# Reading a Nanobody Interface, One Replacement at a Time

## The starting design and how it sits

The target is a Bet v I/Major latex protein domain-containing protein from Apioideae, a relative of the major birch pollen allergen.

Target sequence: MFGTLSGELEVNAPASALWEVYGSLQLAAIVEKGFTDVLEKIEVVEGDGSVGTVLDIVYRPGVAPFPSYKEKFITIDNEKRIKETLAVEGGYLEMGFDRFFVRLEIIEKDEKSSITRATIEYELKEESAANVSMVSIDALMGIMSIANAHILAKTN

The binder is a nanobody of 122 residues, numbered here sequentially along the chain.

Starting binder sequence: QVQLVESGGGLVQAGGSLRLSCAASGRTSSIVAMGWFRQAPGKERDIVAAIFWGGDITYYADSVKGRFTISRDNAKNTVYLQMNSLKPEDTAVYYCNAARGLFLYYEGYSSWGQGTQVTVSS

Structures and outcomes alike are computed, not measured: each change in binding reflects how a structure prediction model rates that variant's interface.

In the starting pose, the binder covers two target loops (Phe35 to Val38 and Arg60 to Phe66) and nearby helix residues, including Met95, Ser133, Met134, Asp138 and Ala139. CDR3 does much of the work. Its Arg100 forms a salt bridge with the target's Asp138, Leu104 pairs backbone to backbone with Val63, and Phe103 nestles among Val38, Tyr59, Ala64 and Ala139. From CDR2, Phe52 lies against Val63, Ala64 and Pro65, Ile57 meets Pro65 and Met95, and Tyr59 covers Pro61 and Gly62. In CDR1, Val32 touches Ser133.

Each round alters the current lead, the best design so far.

## p.Glu107Lys

Problem: Glu107, late in the binder's CDR3, sits close to the target's Asp37, and both are acidic. Would p.Glu107Lys strengthen how the binder grips the target?

Solution: Yes, it is predicted to strengthen binding, and it becomes the current lead. Lys107 only grazes Asp37, so the likely benefit is less a new contact than the removal of two like charges facing each other.

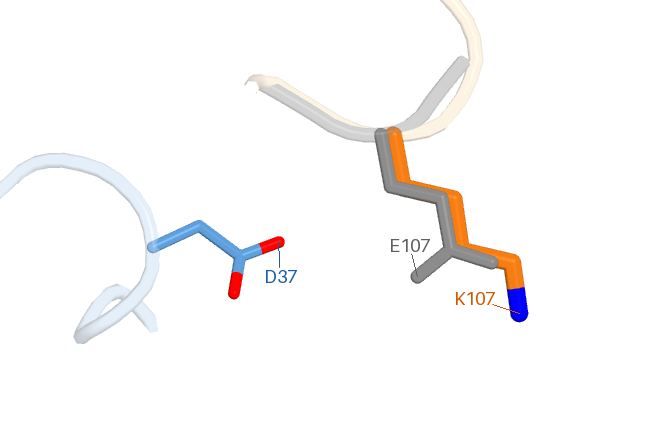
Close-up of p.Glu107Lys beside the target's Asp37, with the old side chain in gray, the new one in orange and the target residue in blue. In every panel, a dashed line is a polar contact in that particular model; the description keeps to bonds found in a majority of the models.

## p.Gly101Tyr with p.Leu102Tyr

Problem: In mid-CDR3, Gly101 brushes the target's Ser136 and Asp138, while Leu102 lies against Pro65 and Met134. Both become tyrosine. Does the p.Gly101Tyr and p.Leu102Tyr variant still hold onto the target as well as before?

Solution: No, it is predicted to hold on far less well, and the current lead stays. Yet the contacts grow. Tyr101 rests on Ser136, Asp138 and Ala139 and its side chain hydrogen-bonds to the backbone of Ala139; Tyr102 touches Pro65, Phe66 and Met134 and hydrogen-bonds to Tyr92. These contacts don't explain the drop. Fitting two bulky rings side by side may carry a cost they don't show.

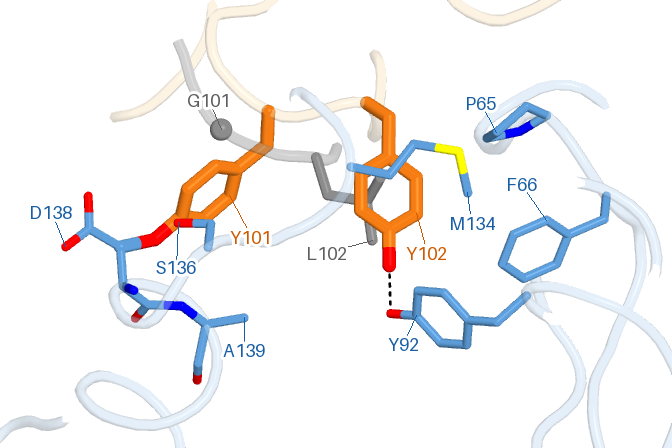
Close-up of p.Gly101Tyr and p.Leu102Tyr with the target's Pro65, Phe66, Tyr92, Met134, Ser136, Asp138 and Ala139.

## p.Val32Ile with p.Leu102Arg

Problem: Val32 in CDR1 rests on the target's Ser133, and Leu102 in CDR3 still covers Pro65 and Met134. If we swap in the p.Val32Ile and p.Leu102Arg variant, does the binder hold onto the target any differently?

Solution: Yes, it loses hold in the prediction, so the current lead is unchanged. Arg102 gains a hydrogen bond to Tyr92 but gives up the contacts with Pro65 and Met134. Ile32 merely skims Ser133, and the binder's Ile57 comes away from Pro65. A charged side chain is probably a poor stand-in for a greasy one here, though the round can't separate the two replacements.

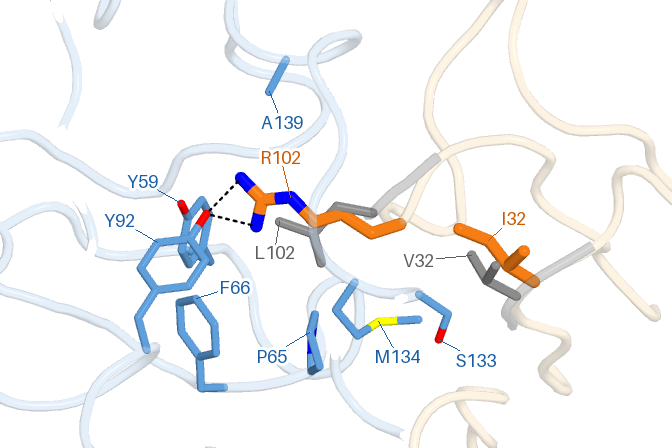
Close-up of p.Val32Ile and p.Leu102Arg with the target's Tyr59, Pro65, Phe66, Tyr92, Ser133, Met134 and Ala139.

## p.Tyr106Thr with p.Tyr109His

Problem: Two tyrosines near the end of CDR3 change together. Tyr106 lies over the target's Phe35 and Val38, and Tyr109 sits against Asp138. Which direction does the affinity for the target move with p.Tyr106Thr and p.Tyr109His?

Solution: Downward, by prediction, and the current lead stays in place. Thr106 has only a glancing contact with Asp37, and His109 settles on nothing. Threonine is probably too small to replace the aromatic cover over Phe35 and Val38, but the pair alone doesn't show which change matters.

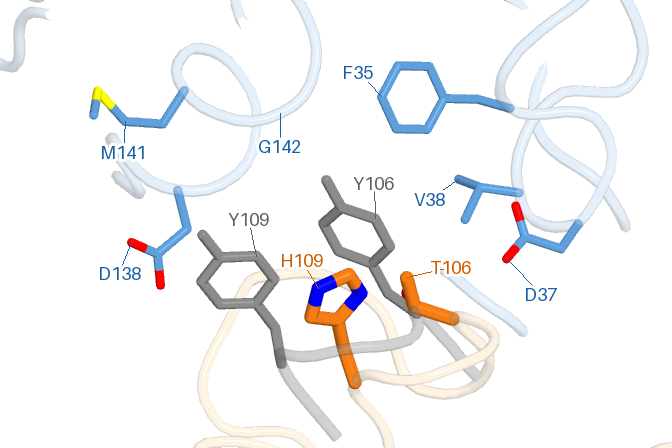
Close-up of p.Tyr106Thr and p.Tyr109His with the target's Phe35, Asp37, Val38, Asp138, Met141 and Gly142.

## p.Tyr109His

Problem: Now the second of those replacements is tried alone, with Tyr106 kept. Tyr109 rests against the target's Asp138. Explain what p.Tyr109His does to the binding of the binder.

Solution: It is predicted to enhance binding, and the variant becomes the current lead. His109 keeps the contact with Asp138, so the contacts hardly account for the gain; histidine's ability to carry a positive charge beside an acidic residue may help. The result also points to Tyr106Thr as the source of the previous round's loss.

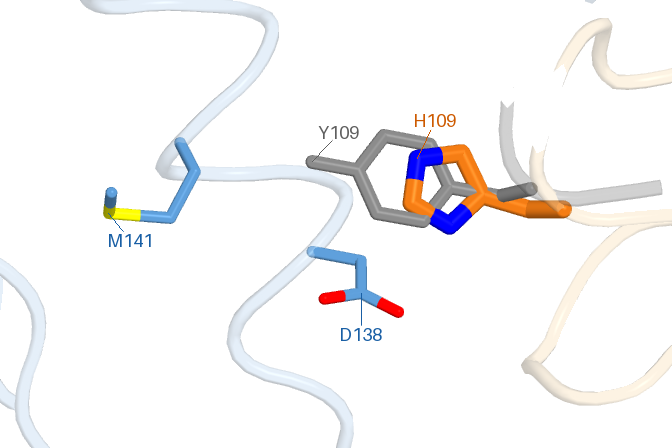
Close-up of p.Tyr109His with the target's Asp138 and Met141.

## p.Ile57Leu with p.Leu102Pro

Problem: Ile57 in CDR2 touches the target's Pro65 and Met95, and Leu102 in CDR3 touches Pro65 and Met134. Would p.Ile57Leu and p.Leu102Pro strengthen how the binder grips the target?

Solution: No, together they are predicted to weaken the grip, and the current lead stands. Leu57 keeps both of its contacts, and Pro102 even adds Ser136. The losses fall on neighbors: Leu104 no longer rests on Val63, nor Tyr105 on Arg60. Proline's rigid backbone may be disturbing the loop, though the two replacements aren't tested apart.

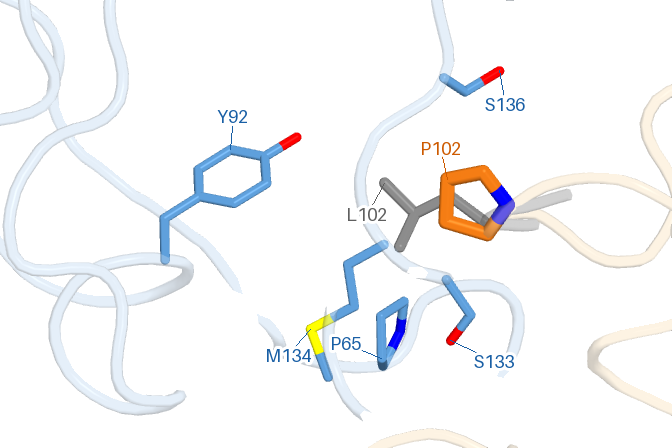
Close-up of p.Leu102Pro with the target's Pro65, Tyr92, Ser133, Met134 and Ser136.

## p.Val32Gln with p.Leu102Met

Problem: The same CDR1 and CDR3 positions return with different side chains. Val32 rests on the target's Ser133, and Leu102 on Pro65 and Met134. Does the p.Val32Gln and p.Leu102Met variant still hold onto the target as well as before?

Solution: Yes, and even better, according to the prediction; this is the new current lead. Gln32 stays against Ser133 and adds a hydrogen bond to it. Met102 keeps Pro65 and Met134 and also reaches Phe66 and Tyr92. A long, flexible, nonpolar side chain plausibly suits this greasy patch, but the two replacements share the credit.

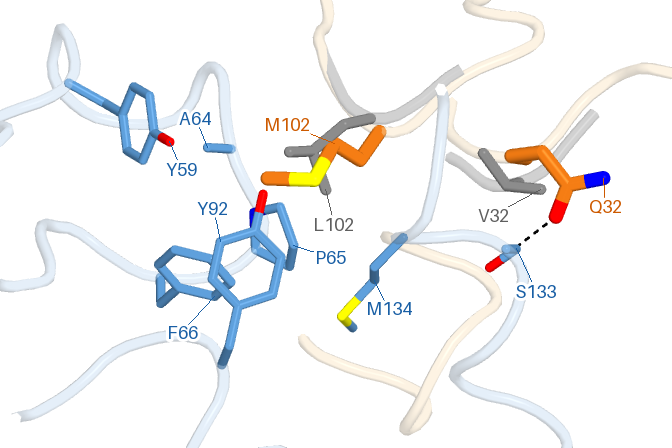
Close-up of p.Val32Gln and p.Leu102Met with the target's Tyr59, Ala64, Pro65, Phe66, Tyr92, Ser133 and Met134.

## p.Gly101Asn

Problem: Gly101, between Arg100 and Met102 in CDR3, has no lasting contact with the target in the current lead. If we swap in the p.Gly101Asn variant, does the binder hold onto the target any differently?

Solution: Not really; predicted binding is about the same, and the current lead is kept. Asn101 does hydrogen-bond to Asp138, and the binder's Tyr106 now leans on that residue too. Arg100 already engages Asp138 through a salt bridge, so one more polar contact there may add little.

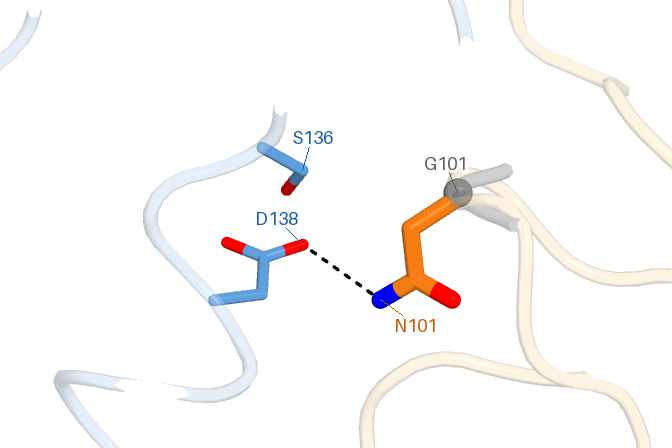
Close-up of p.Gly101Asn with the target's Ser136 and Asp138.

## p.Gly54Ala with p.Gly101Asn

Problem: The asparagine is tried again, now joined by a change in CDR2. Gly54 skims the target's Met95, Ala130, Asn131, Ser133 and Met134, and Gly101 still has no lasting contact. Which direction does the affinity for the target move with p.Gly54Ala and p.Gly101Asn?

Solution: Upward, the prediction says, and the pair enters the current lead. Ala54 now sits firmly on Met134. Asn101 again hydrogen-bonds to Asp138, and Tyr106 gains contact with Asp138 and Ala139. Since Gly101Asn alone changed little, the gain likely depends on Ala54, whose small methyl group offers Met134 a nonpolar surface.

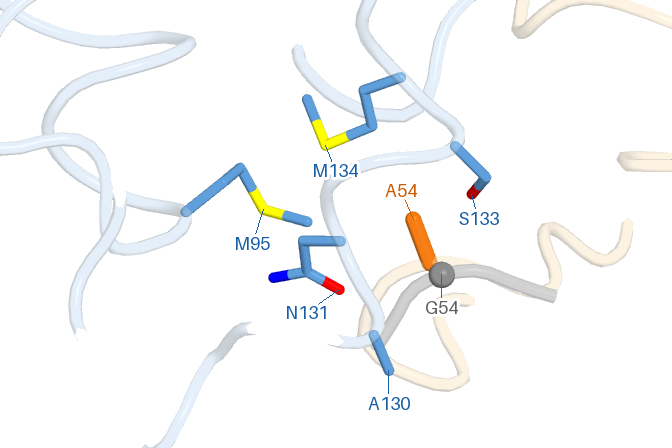
Close-up of p.Gly54Ala with the target's Met95, Ala130, Asn131, Ser133 and Met134.

## p.Phe103Val with p.Tyr106Arg

Problem: Phe103 in CDR3 is surrounded by the target's Val38, Tyr59, Ala64 and Ala139. Tyr106 covers Phe35, Val38, Asp138 and Ala139, and its side chain hydrogen-bonds to the backbone of Asp138. Explain what p.Phe103Val and p.Tyr106Arg do to the binding of the binder.

Solution: Together they are predicted to impair it, so the current lead remains. Val103 reaches only Val38 and Val63. Arg106 touches Phe35, Asp37 and Val38 and forms a salt bridge with Asp37, but the hydrogen bonds from Asn101 and His109 to Asp138 disappear, as does Tyr105's contact with Arg60. The new charge pairing probably doesn't repay the lost aromatic surface; which replacement costs more is unclear.

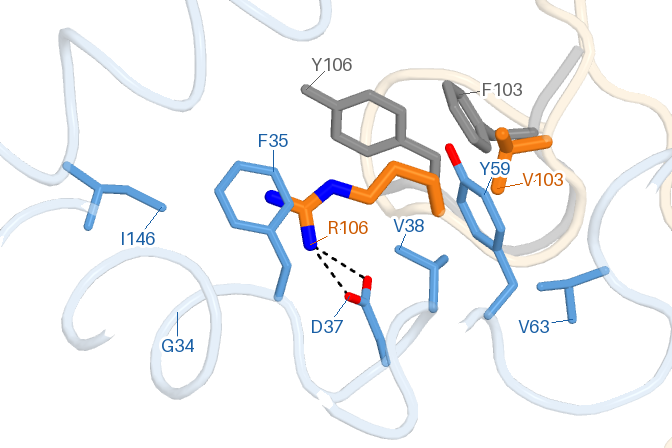
Close-up of p.Phe103Val and p.Tyr106Arg with the target's Gly34, Phe35, Asp37, Val38, Tyr59, Val63 and Ile146.

## p.Tyr59Gly with p.Tyr106Phe

Problem: Tyr59 in CDR2 lies over the target's Pro61 and Gly62. Tyr106 keeps the broad contacts just described, including the hydrogen bond made by its side chain. Would p.Tyr59Gly and p.Tyr106Phe strengthen how the binder grips the target?

Solution: No, they are predicted to weaken the grip greatly, and the current lead holds. The modelled pose is too uncertain for new contacts to be read. Glycine removes the whole side chain at 59 and phenylalanine removes the hydroxyl at 106; either could contribute, and the round can't say which does.

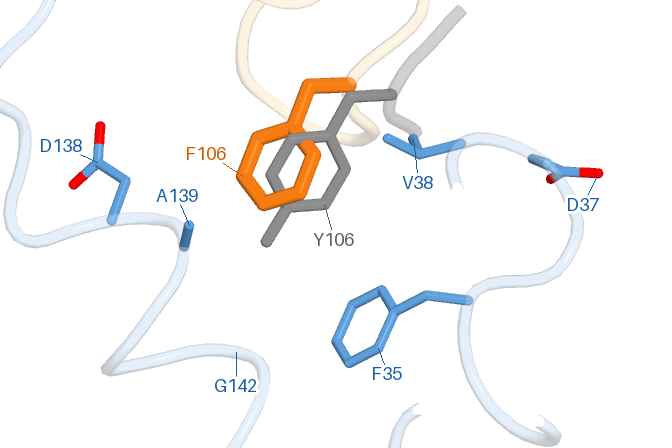
Close-up of p.Tyr106Phe with the target's Phe35, Asp37, Val38, Asp138, Ala139 and Gly142.

## p.Phe52Leu

Problem: Phe52 in CDR2 lies against the target's Val63, Ala64 and Pro65. Does the p.Phe52Leu variant still hold onto the target as well as before?

Solution: No, it is predicted to hold on far less well, and the current lead stays. Again no trustworthy pose emerges, so there are no new contacts to compare. Leucine is still nonpolar, which suggests that the size and flat face of the aromatic ring matter here, beyond greasiness alone.

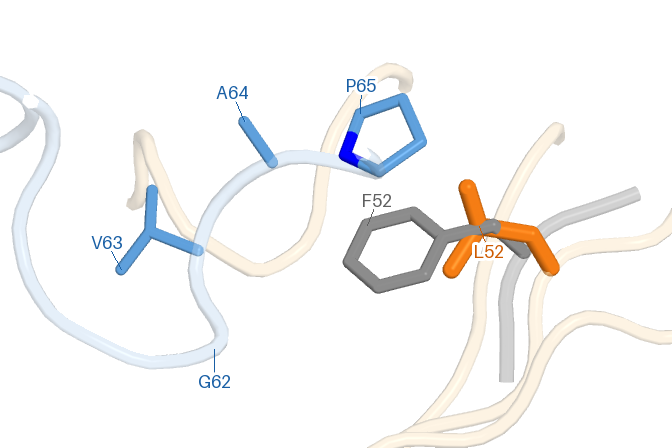
Close-up of p.Phe52Leu, laid onto the earlier design's pose, with the target's Gly62, Val63, Ala64 and Pro65.

## p.Tyr106Val

Problem: Tyr106 now changes alone. It still covers the target's Phe35, Val38, Asp138 and Ala139 and hydrogen-bonds through its side chain to the backbone of Asp138. If we swap in the p.Tyr106Val variant, does the binder hold onto the target any differently?

Solution: Yes, it is expected to lose hold, and the current lead is unchanged. Val106 touches only Val38. Asn101's hydrogen bond to Asp138, Leu104's contact with Val63 and the hydrogen bond from Lys107's backbone to Asp37 also vanish. Valine is likely too small, and it has no polar group to replace the hydroxyl.

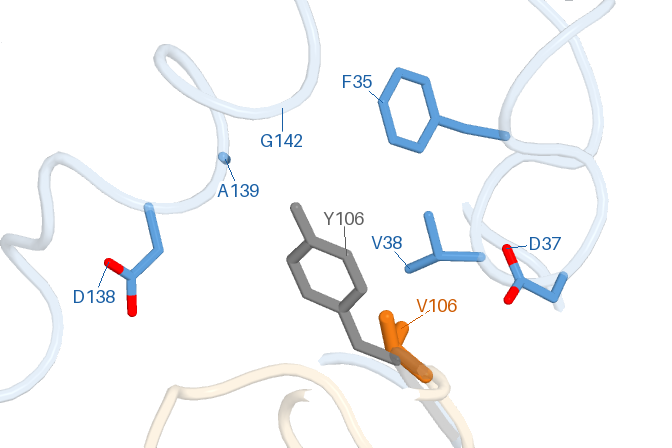
Close-up of p.Tyr106Val with the target's Phe35, Asp37, Val38, Asp138, Ala139 and Gly142.

## p.Tyr59Pro

Problem: Tyr59 in CDR2, lying over the target's Pro61 and Gly62, is also changed alone. Which direction does the affinity for the target move with p.Tyr59Pro?

Solution: Downward, as predicted, so the current lead stays. Pro59 only brushes Gly62 and no longer meets Pro61. The smaller, non-aromatic side chain probably covers too little of this loop.

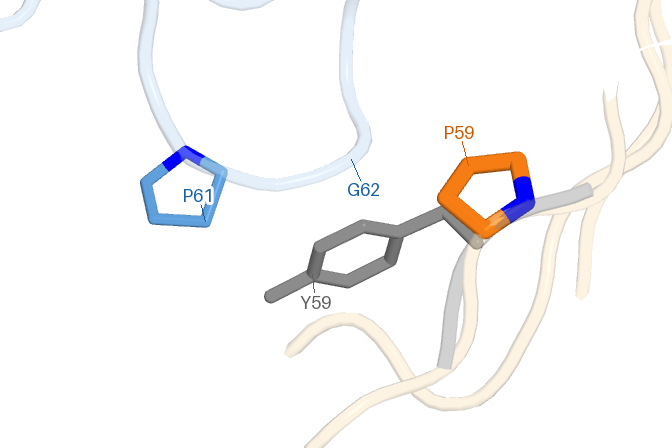
Close-up of p.Tyr59Pro with the target's Pro61 and Gly62.

## p.Met102Pro

Problem: Met102 in CDR3 spans the target's Pro65, Phe66, Tyr92 and Met134. Explain what p.Met102Pro does to the binding of the binder.

Solution: It is predicted to impair binding severely, and the current lead is kept. Pro102 still touches Pro65 and Met134 but loses Phe66 and Tyr92. Asn101's hydrogen bond to Asp138 and Tyr105's contact with Arg60 go too. Proline is shorter and more rigid than methionine, which may explain both the lost reach and the disturbed neighbors.

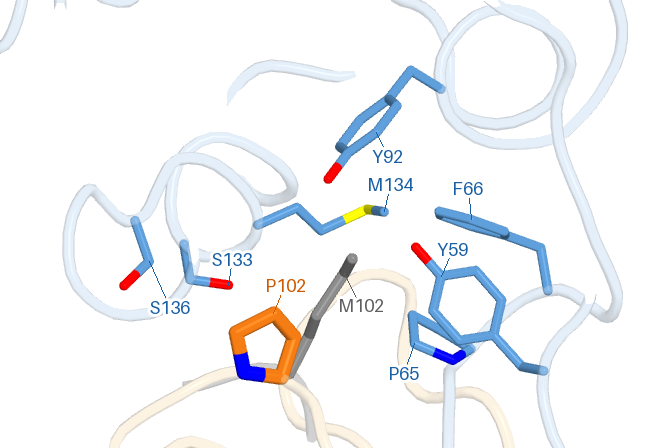
Close-up of p.Met102Pro with the target's Tyr59, Pro65, Phe66, Tyr92, Ser133, Met134 and Ser136.

## The final design

The best design is the lead set by p.Gly54Ala with p.Gly101Asn. It also carries p.Val32Gln, p.Leu102Met, p.Glu107Lys and p.Tyr109His, and is predicted to bind far better than the start.

Final binder sequence: QVQLVESGGGLVQAGGSLRLSCAASGRTSSIQAMGWFRQAPGKERDIVAAIFWAGDITYYADSVKGRFTISRDNAKNTVYLQMNSLKPEDTAVYYCNAARNMFLYYKGHSSWGQGTQVTVSS

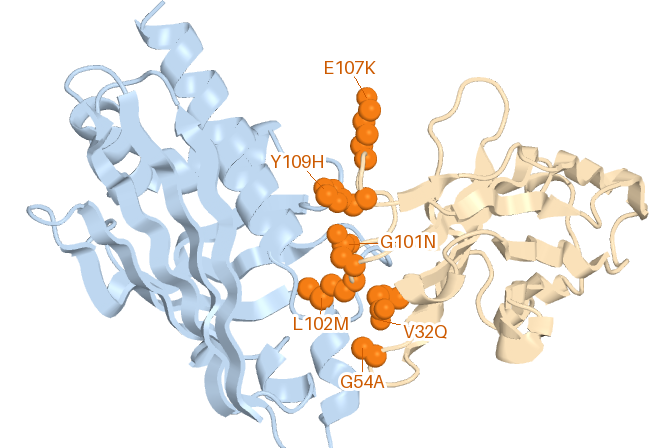
The whole final complex, with the target in pale blue, the binder in pale orange and the side chains that differ from the start as orange spheres.

## What this target wants from a binder

The predictions favor aromatic side chains at three binder positions. Phe52 covers the target's Val63 to Pro65, and even leucine costs a great deal. Tyr59 covers Pro61 and Gly62, where proline does worse. Tyr106 bridges Phe35, Val38, Asp138 and Ala139, where valine does worse and threonine probably does too. Phe103 likely belongs with them, though it was changed only alongside Tyr106.

Position 102 favors a long, flexible, nonpolar side chain such as methionine against Pro65, Phe66, Tyr92 and Met134. Proline is best avoided there, while arginine and tyrosine fared badly only in pairs. At position 54, small alanine appears to suit Met134. Gln32 is a reasonable match for Ser133, though its gain came together with Met102.

Charge matters at the target's acidic spots. Near Asp37, the predictions favor lysine over glutamate at 107. Near Asp138, they favor histidine at 109, while Arg100's salt bridge persists in the final design but was never tested by replacement. Asn101 is tolerated, with little gain of its own. Finally, extra contacts aren't enough: the paired tyrosines at 101 and 102 gained several and still fared far worse.